Side-chain swaps in a minibinder against GAF domain-containing protein A

The target is GAF domain-containing protein A from Dictyostelium discoideum, and the sequence used here may be a single domain of it.

Target sequence: MAEDLEISKGSKEEQYENLLPQIEGLLTGENNQIANLANVTAALKEQFNFFWVGFYLVDTENELVLAPFQGPIACTRIRKGRGVCGTAWQQEKTLIVPDVEKFPGHIACSSLSKSEIVLPLYKQGNIIGVLDVDSDKLNSFDEIDEKYLTQILKLLDN

Starting binder, 65 residues: MSLRERIRKELKRAHISTMMATKMEFRRLLARAEGGEEVELLERAKEEAKKGVDEAFDEALRAVQ

Modelled complex:
Amino acid sequence: MAEDLEISKGSKEEQYENLLPQIEGLLTGENNQIANLANVTAALKEQFNFFWVGFYLVDTENELVLAPFQGPIACTRIRKGRGVCGTAWQQEKTLIVPDVEKFPGHIACSSLSKSEIVLPLYKQGNIIGVLDVDSDKLNSFDEIDEKYLTQILKLLDN
Amino acid sequence: MSLRERIRKELKRAHISTMMATKMEFRRLLARAEGGEEVELLERAKEEAKKGVDEAFDEALRAVQ
């Protein structure tokens, strides 16, 4: 029997339903933020094979910095209010972007990214960063992703 | 969904989460192991712990039929 993440097939909802308790177990007994962020991105990458999945953390009041991720090299700094990540931070809400080319002020950290979802990451009521997920296909994210990714991020808010 | 169905669903999720947490704890113990004998004992303990988790949740699910 493999001791690794169990990868499931089926609908997007079924895949998230199987993944969520495994992520909960992965985070149990570990309090280091970097380790936990790294394992969450690894689990998401293994299950969904996202083009890019990672975190940006608030570094200063006006700038995000790259944190653990899976995928190609990325921008290391993003200003508040700029791009999808900076806008999600500023607005403190999930942004689902069906076509990044149509998002005003989009920052093209990778020319292959076509659609994106960004969610705020909170700790005890304070926004501390964002989760960013990119696809190389249009319209890859919807409210199912928002629902389950929100639940996954709540697990990180210990 | 009925009360029993909700509880069984919650128990199946808890089983998965507990099994993963158990595996991760043994990975941490094995990473600190200082010799072949300690590794062998920890691997045996891990397999017994995994078996115990499966048995406990199977029994819990039977109790909620």

The site centres on a helical stretch of the target from Glu17 to Leu26, where Leu20, Pro21, Gly25 and Leu26 offer nonpolar surface among polar neighbours. Loops add the largely acidic run from Glu3 to Glu6, along with Thr28 to Glu30. The binder has two helices and meets the site mainly with the first.

All structures and binding outcomes described here are computed, with none measured. Each candidate makes one swap in the baseline, the best design so far.

What happens when Lys46, on the binder's second helix, is changed to His?

Result: The prediction is about level, and the baseline stays. Lys46 forms a salt bridge with target Glu3, whereas the shorter, mostly uncharged His finds no lasting partner. Elsewhere, binder Met20, Lys23 and Met24 pick up target Met1, and binder Ala21 loses target Gly25. Either the bridge is worth little or these shifts offset its loss.

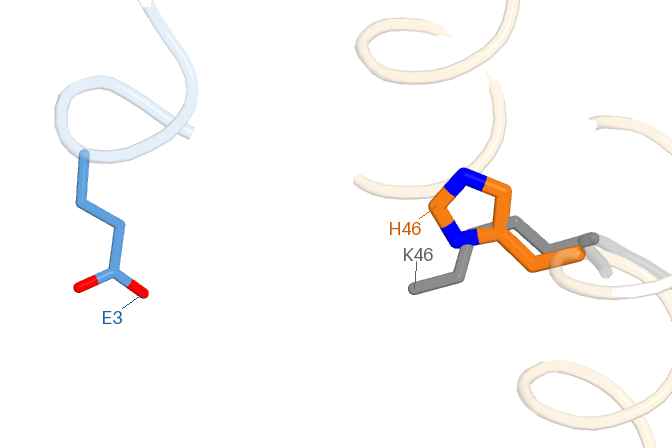
Binder Lys46 to His beside target Glu3, with the old side chain in gray, the new one in orange and the target in blue. Dashes in these pictures mark polar contacts in a single prediction; the text goes by what most predictions agree on, which may be fewer bonds.

Does swapping Asp58 to Glu, further along the same helix, make a difference?

Result: Predicted binding is much the same, so Asp stays. The swap keeps the negative charge and adds one carbon of reach, but neither side chain holds a contact with the target.

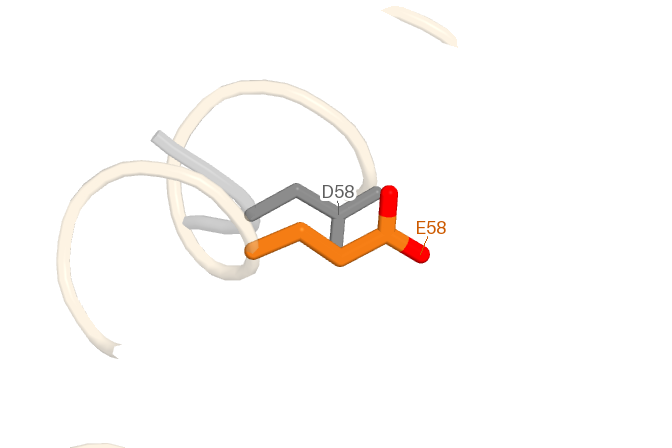
Binder Asp58 to Glu, with no target residue near enough to draw.

How does Lys50 to Arg fare, also on the binder's second helix?

Result: The candidate roughly ties in the prediction and is set aside. Lys50 pairs with target Glu3, and Arg, although also positive, does not maintain that salt bridge. Binder Arg27 meanwhile settles against Glu3. An individual bridge to this loop residue again looks dispensable.

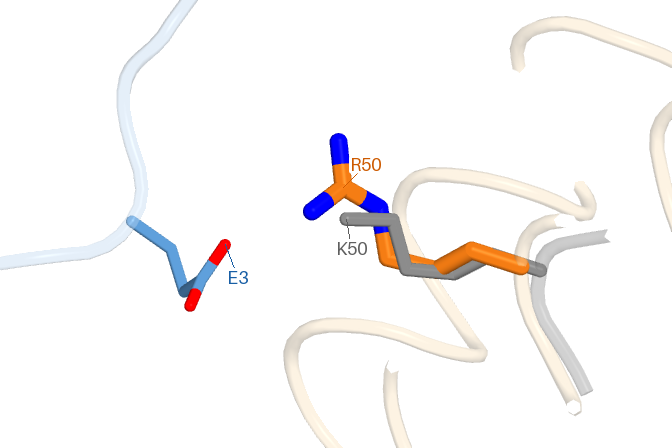
Binder Lys50 to Arg, shown with target Glu3.

What about Met20 to Leu, in the binder's first helix?

Result: This is a poorer predicted binder, and Met is retained. Met20 nestles among target Leu5, Gln22, Gly25 and Leu26, spanning loop and helix. With Leu, the binder cannot be placed reliably, so there are no new contacts to read. Both residues are hydrophobic, which suggests that shape matters: Met is slender and flexible, while Leu is shorter and branched.

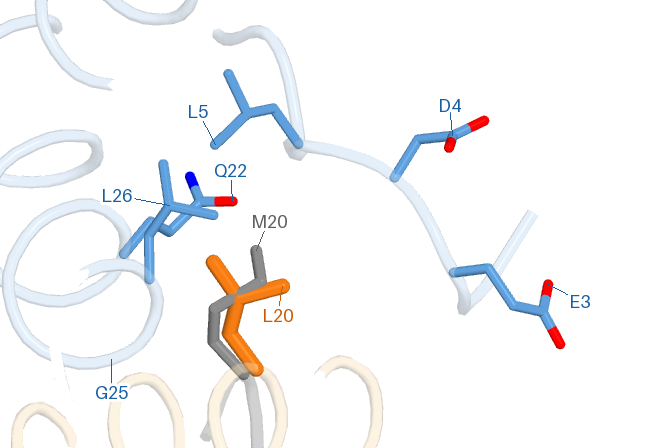
Binder Met20 to Leu among target residues including Leu5, Gln22, Gly25 and Leu26.

Earlier in that helix, what follows from changing Arg13 to Tyr?

Result: The candidate comes out ahead in the prediction and becomes the baseline. Arg13 makes a salt bridge with target Glu17 and rests on Pro21. Tyr gives up the bridge, lies against target Leu20, Pro21 and Glu24, and hydrogen bonds to Glu24. A broad ring with a polar tip plausibly gains more here than a charge pair that must compete with water.

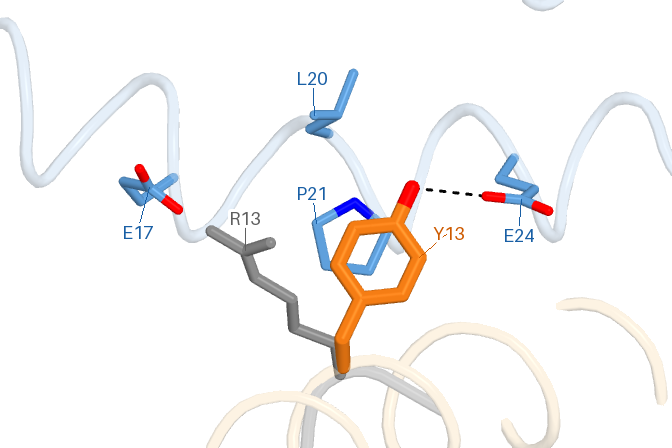
Binder Arg13 to Tyr, with target Glu17, Leu20, Pro21 and Glu24.

With Tyr13 in place, how does the binder respond to Met20 to Gln?

Result: It falls behind in the prediction, and the swap is dropped. Gln still touches target Gln22, Gly25 and Leu26 and adds a hydrogen bond to the backbone of Asp4, but it loses Leu5. Binder Lys23 gains a hydrogen bond to the backbone of target Glu3, while binder Glu43 comes close to that residue's like charge. The likely cost is putting a polar amide, which must shed water, where Met supplies hydrophobic packing.

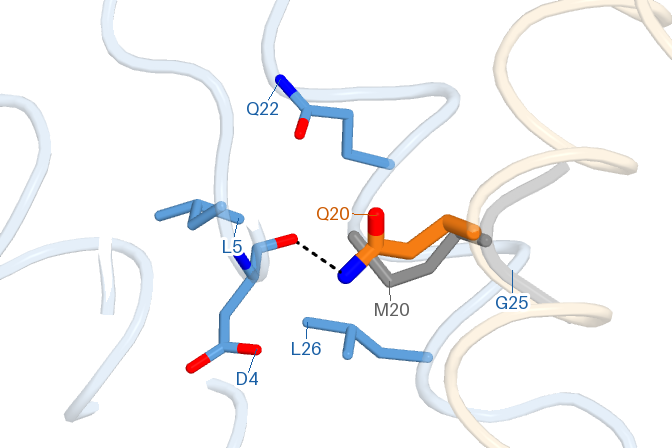
Binder Met20 to Gln, with target Asp4, Leu5, Gln22, Gly25 and Leu26.

Ile16 to Leu moves a side-chain branch on the binder's first helix: what does that do?

Result: It gives a slightly better predicted binder, and Leu16 is carried forward with Tyr13. Leu keeps the contacts that Ile makes with target Pro21 and Gln22 and also reaches Asn18. Branching further from the backbone may spread the side chain over more of the target helix, and Leu generally suits helices better than Ile.

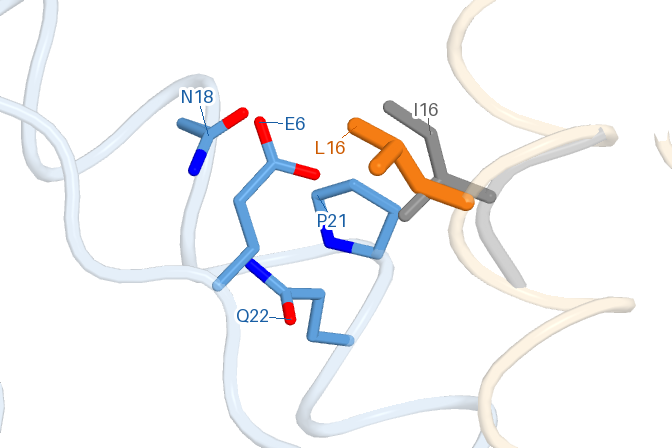
Binder Ile16 to Leu, with target Glu6, Asn18, Pro21 and Gln22.

What if a charge on the binder's second helix is reversed, with Lys50 to Glu?

Result: The prediction hardly moves, and Lys remains. In this baseline Lys50 has no persistent target contact, and Glu brings a negative charge near target Glu3. Any repulsion may be balanced elsewhere, since binder Lys9 gains a salt bridge with target Glu17, and binder Lys23 and Arg27 gain contacts with Glu3. With Lys, Arg and Glu faring alike, position 50 appears tolerant.

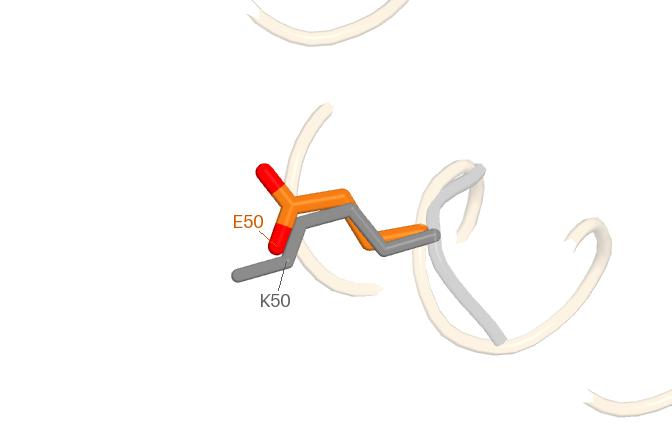
Binder Lys50 to Glu, with no target residue within drawing range.

Where does Met20 to Lys, on the first helix, leave the binder?

Result: It comes out far behind in the prediction, so the baseline holds. No dependable arrangement of the complex emerges. Lys is long and unbranched like Met, but it would carry a charge into the space beside target Leu5 and Leu26. Taken with Leu and Gln, this suggests that the spot needs both the shape and the nonpolar character of Met.

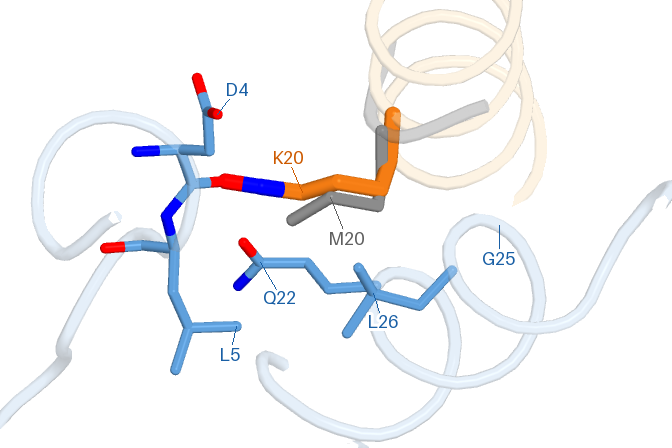
Binder Met20 to Lys, with target Asp4, Leu5, Gln22, Gly25 and Leu26.

One helical turn along, what is the effect of Lys23 to Met?

Result: The candidate is a far poorer predicted binder and is not kept. In the baseline, Lys23 leans on target Asp4 and hydrogen bonds to its backbone. The Met side chain cannot donate such a bond, and the binder's position becomes uncertain. Lys may help secure the acidic loop, though that remains an inference.

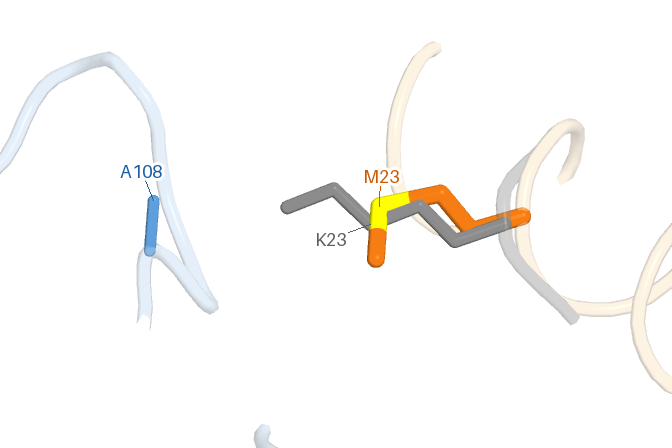
Binder Lys23 to Met, with the old binder laid onto the new pose and target Ala108 drawn.

How does the prediction treat Tyr13 to Ile on the binder's first helix?

Result: It puts the candidate far behind, and Tyr stays. Ile touches only target Pro21, giving up the packing against Leu20 and Glu24 as well as the hydrogen bond. Hydrophobicity alone seems insufficient here. Tyr and Arg both reach a polar partner on the target, which the short, nonpolar Ile does not.

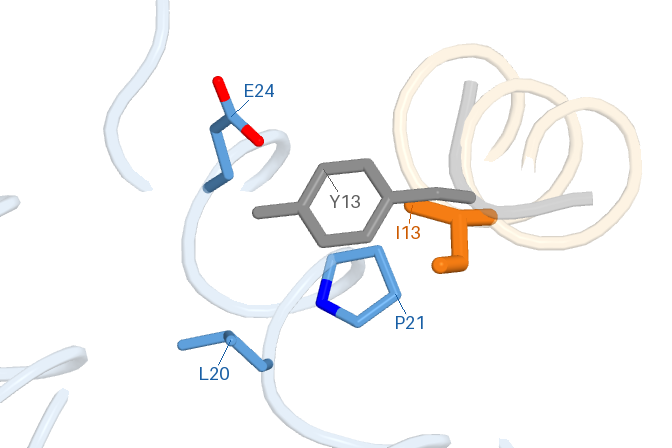
Binder Tyr13 to Ile, with target Leu20, Pro21 and Glu24.

Later in the first helix, what comes of Arg28 to Phe?

Result: Phe makes a poorer predicted binder, leaving the baseline unchanged. Arg28 only grazes target Thr28 and Gly29, and Phe makes no sustained contact. Binder Leu16 loses target Gln22, while binder Lys23, Arg27 and Lys46 gain contacts with target Glu3. These mixed changes do not clearly explain the outcome, though an exposed nonpolar ring may suit this edge poorly.

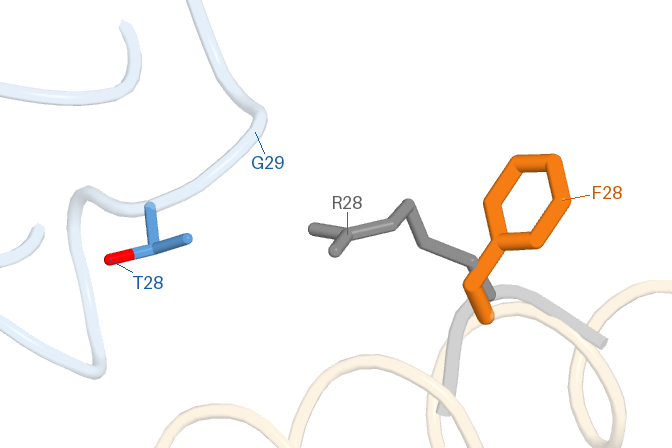
Binder Arg28 to Phe beside target Thr28 and Gly29.

Now that the binder carries Leu16, what does Tyr13 to Arg do?

Result: The candidate comes out behind in the prediction, and Tyr is kept. Arg recovers its salt bridge with target Glu17 and still meets Pro21, but Leu20 and Glu24 are lost. A further bridge from binder Lys9 to Glu17 and contacts from binder Met24 and Arg27 to target Met1 do not make up the difference. Tyr is thus preferred with either Ile or Leu at position 16.

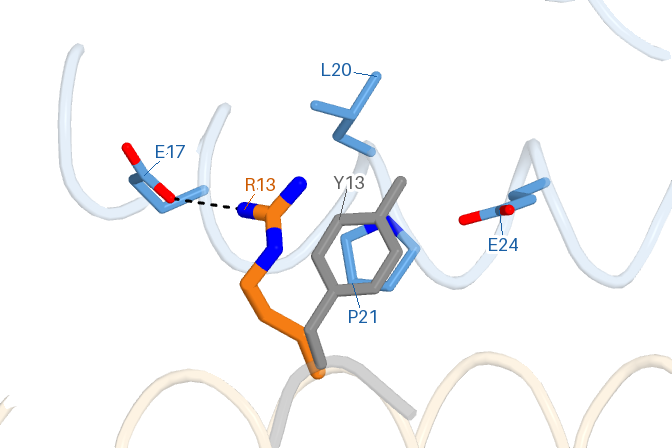
Binder Tyr13 to Arg, with target Glu17, Leu20, Pro21 and Glu24.

What happens with Leu41 to Arg, on the binder's second helix?

Result: This is a better predicted binder, and it becomes the baseline. Neither Leu nor Arg keeps a contact with the target, so direct contacts do not explain the gain. Arg might suit a solvent-facing position or complement the acidic site from a distance, but both ideas are conjecture.

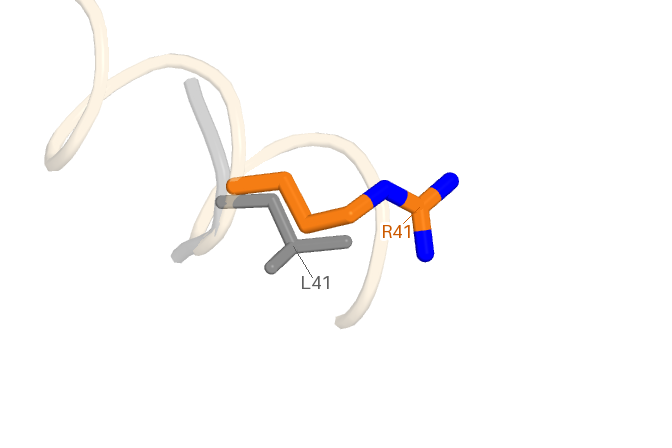
Binder Leu41 to Arg, with no target residue close enough to show.

The best design overall combines Arg13 to Tyr, Ile16 to Leu and Leu41 to Arg. It comes out far ahead of the start in the prediction, with moderate confidence in its modelled interface.

Final sequence: MSLRERIRKELKYAHLSTMMATKMEFRRLLARAEGGEEVERLERAKEEAKKGVDEAFDEALRAVQ

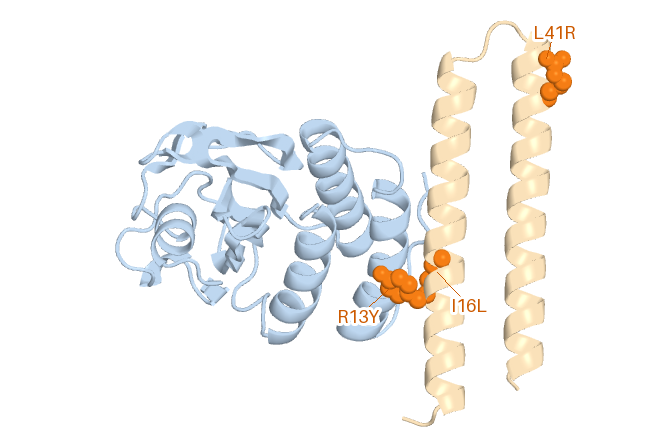
The whole final complex, with the target in pale blue, the binder in pale orange and the changed side chains Tyr13, Leu16 and Arg41 as orange spheres.

What, then, does this target want from a binder? The predictions favor a helix that lays mostly uncharged side chains along the target's helix. Binder position 13 does best with Tyr, whose ring covers target Leu20 and Pro21 and which hydrogen bonds to Glu24. Position 16 slightly prefers Leu, against target Asn18, Pro21 and Gln22. Position 20 calls for flexible, nonpolar Met between target Leu5 and Leu26. Binder Ser17, Ala21 and Met24 complete this face, although no swap tests them.

Around that face, the predictions favor Lys23 over Met, even though it has no steady contact in the final model, and Arg28, which there hydrogen bonds to the backbone of target Thr28. They also favor Arg41 away from the interface, and are largely indifferent to the swaps at binder positions 46, 50 and 58. They argue against branched, polar or charged replacements for Met20, a short aliphatic residue at position 13, and hydrophobic replacements for the positive side chains at positions 23 and 28.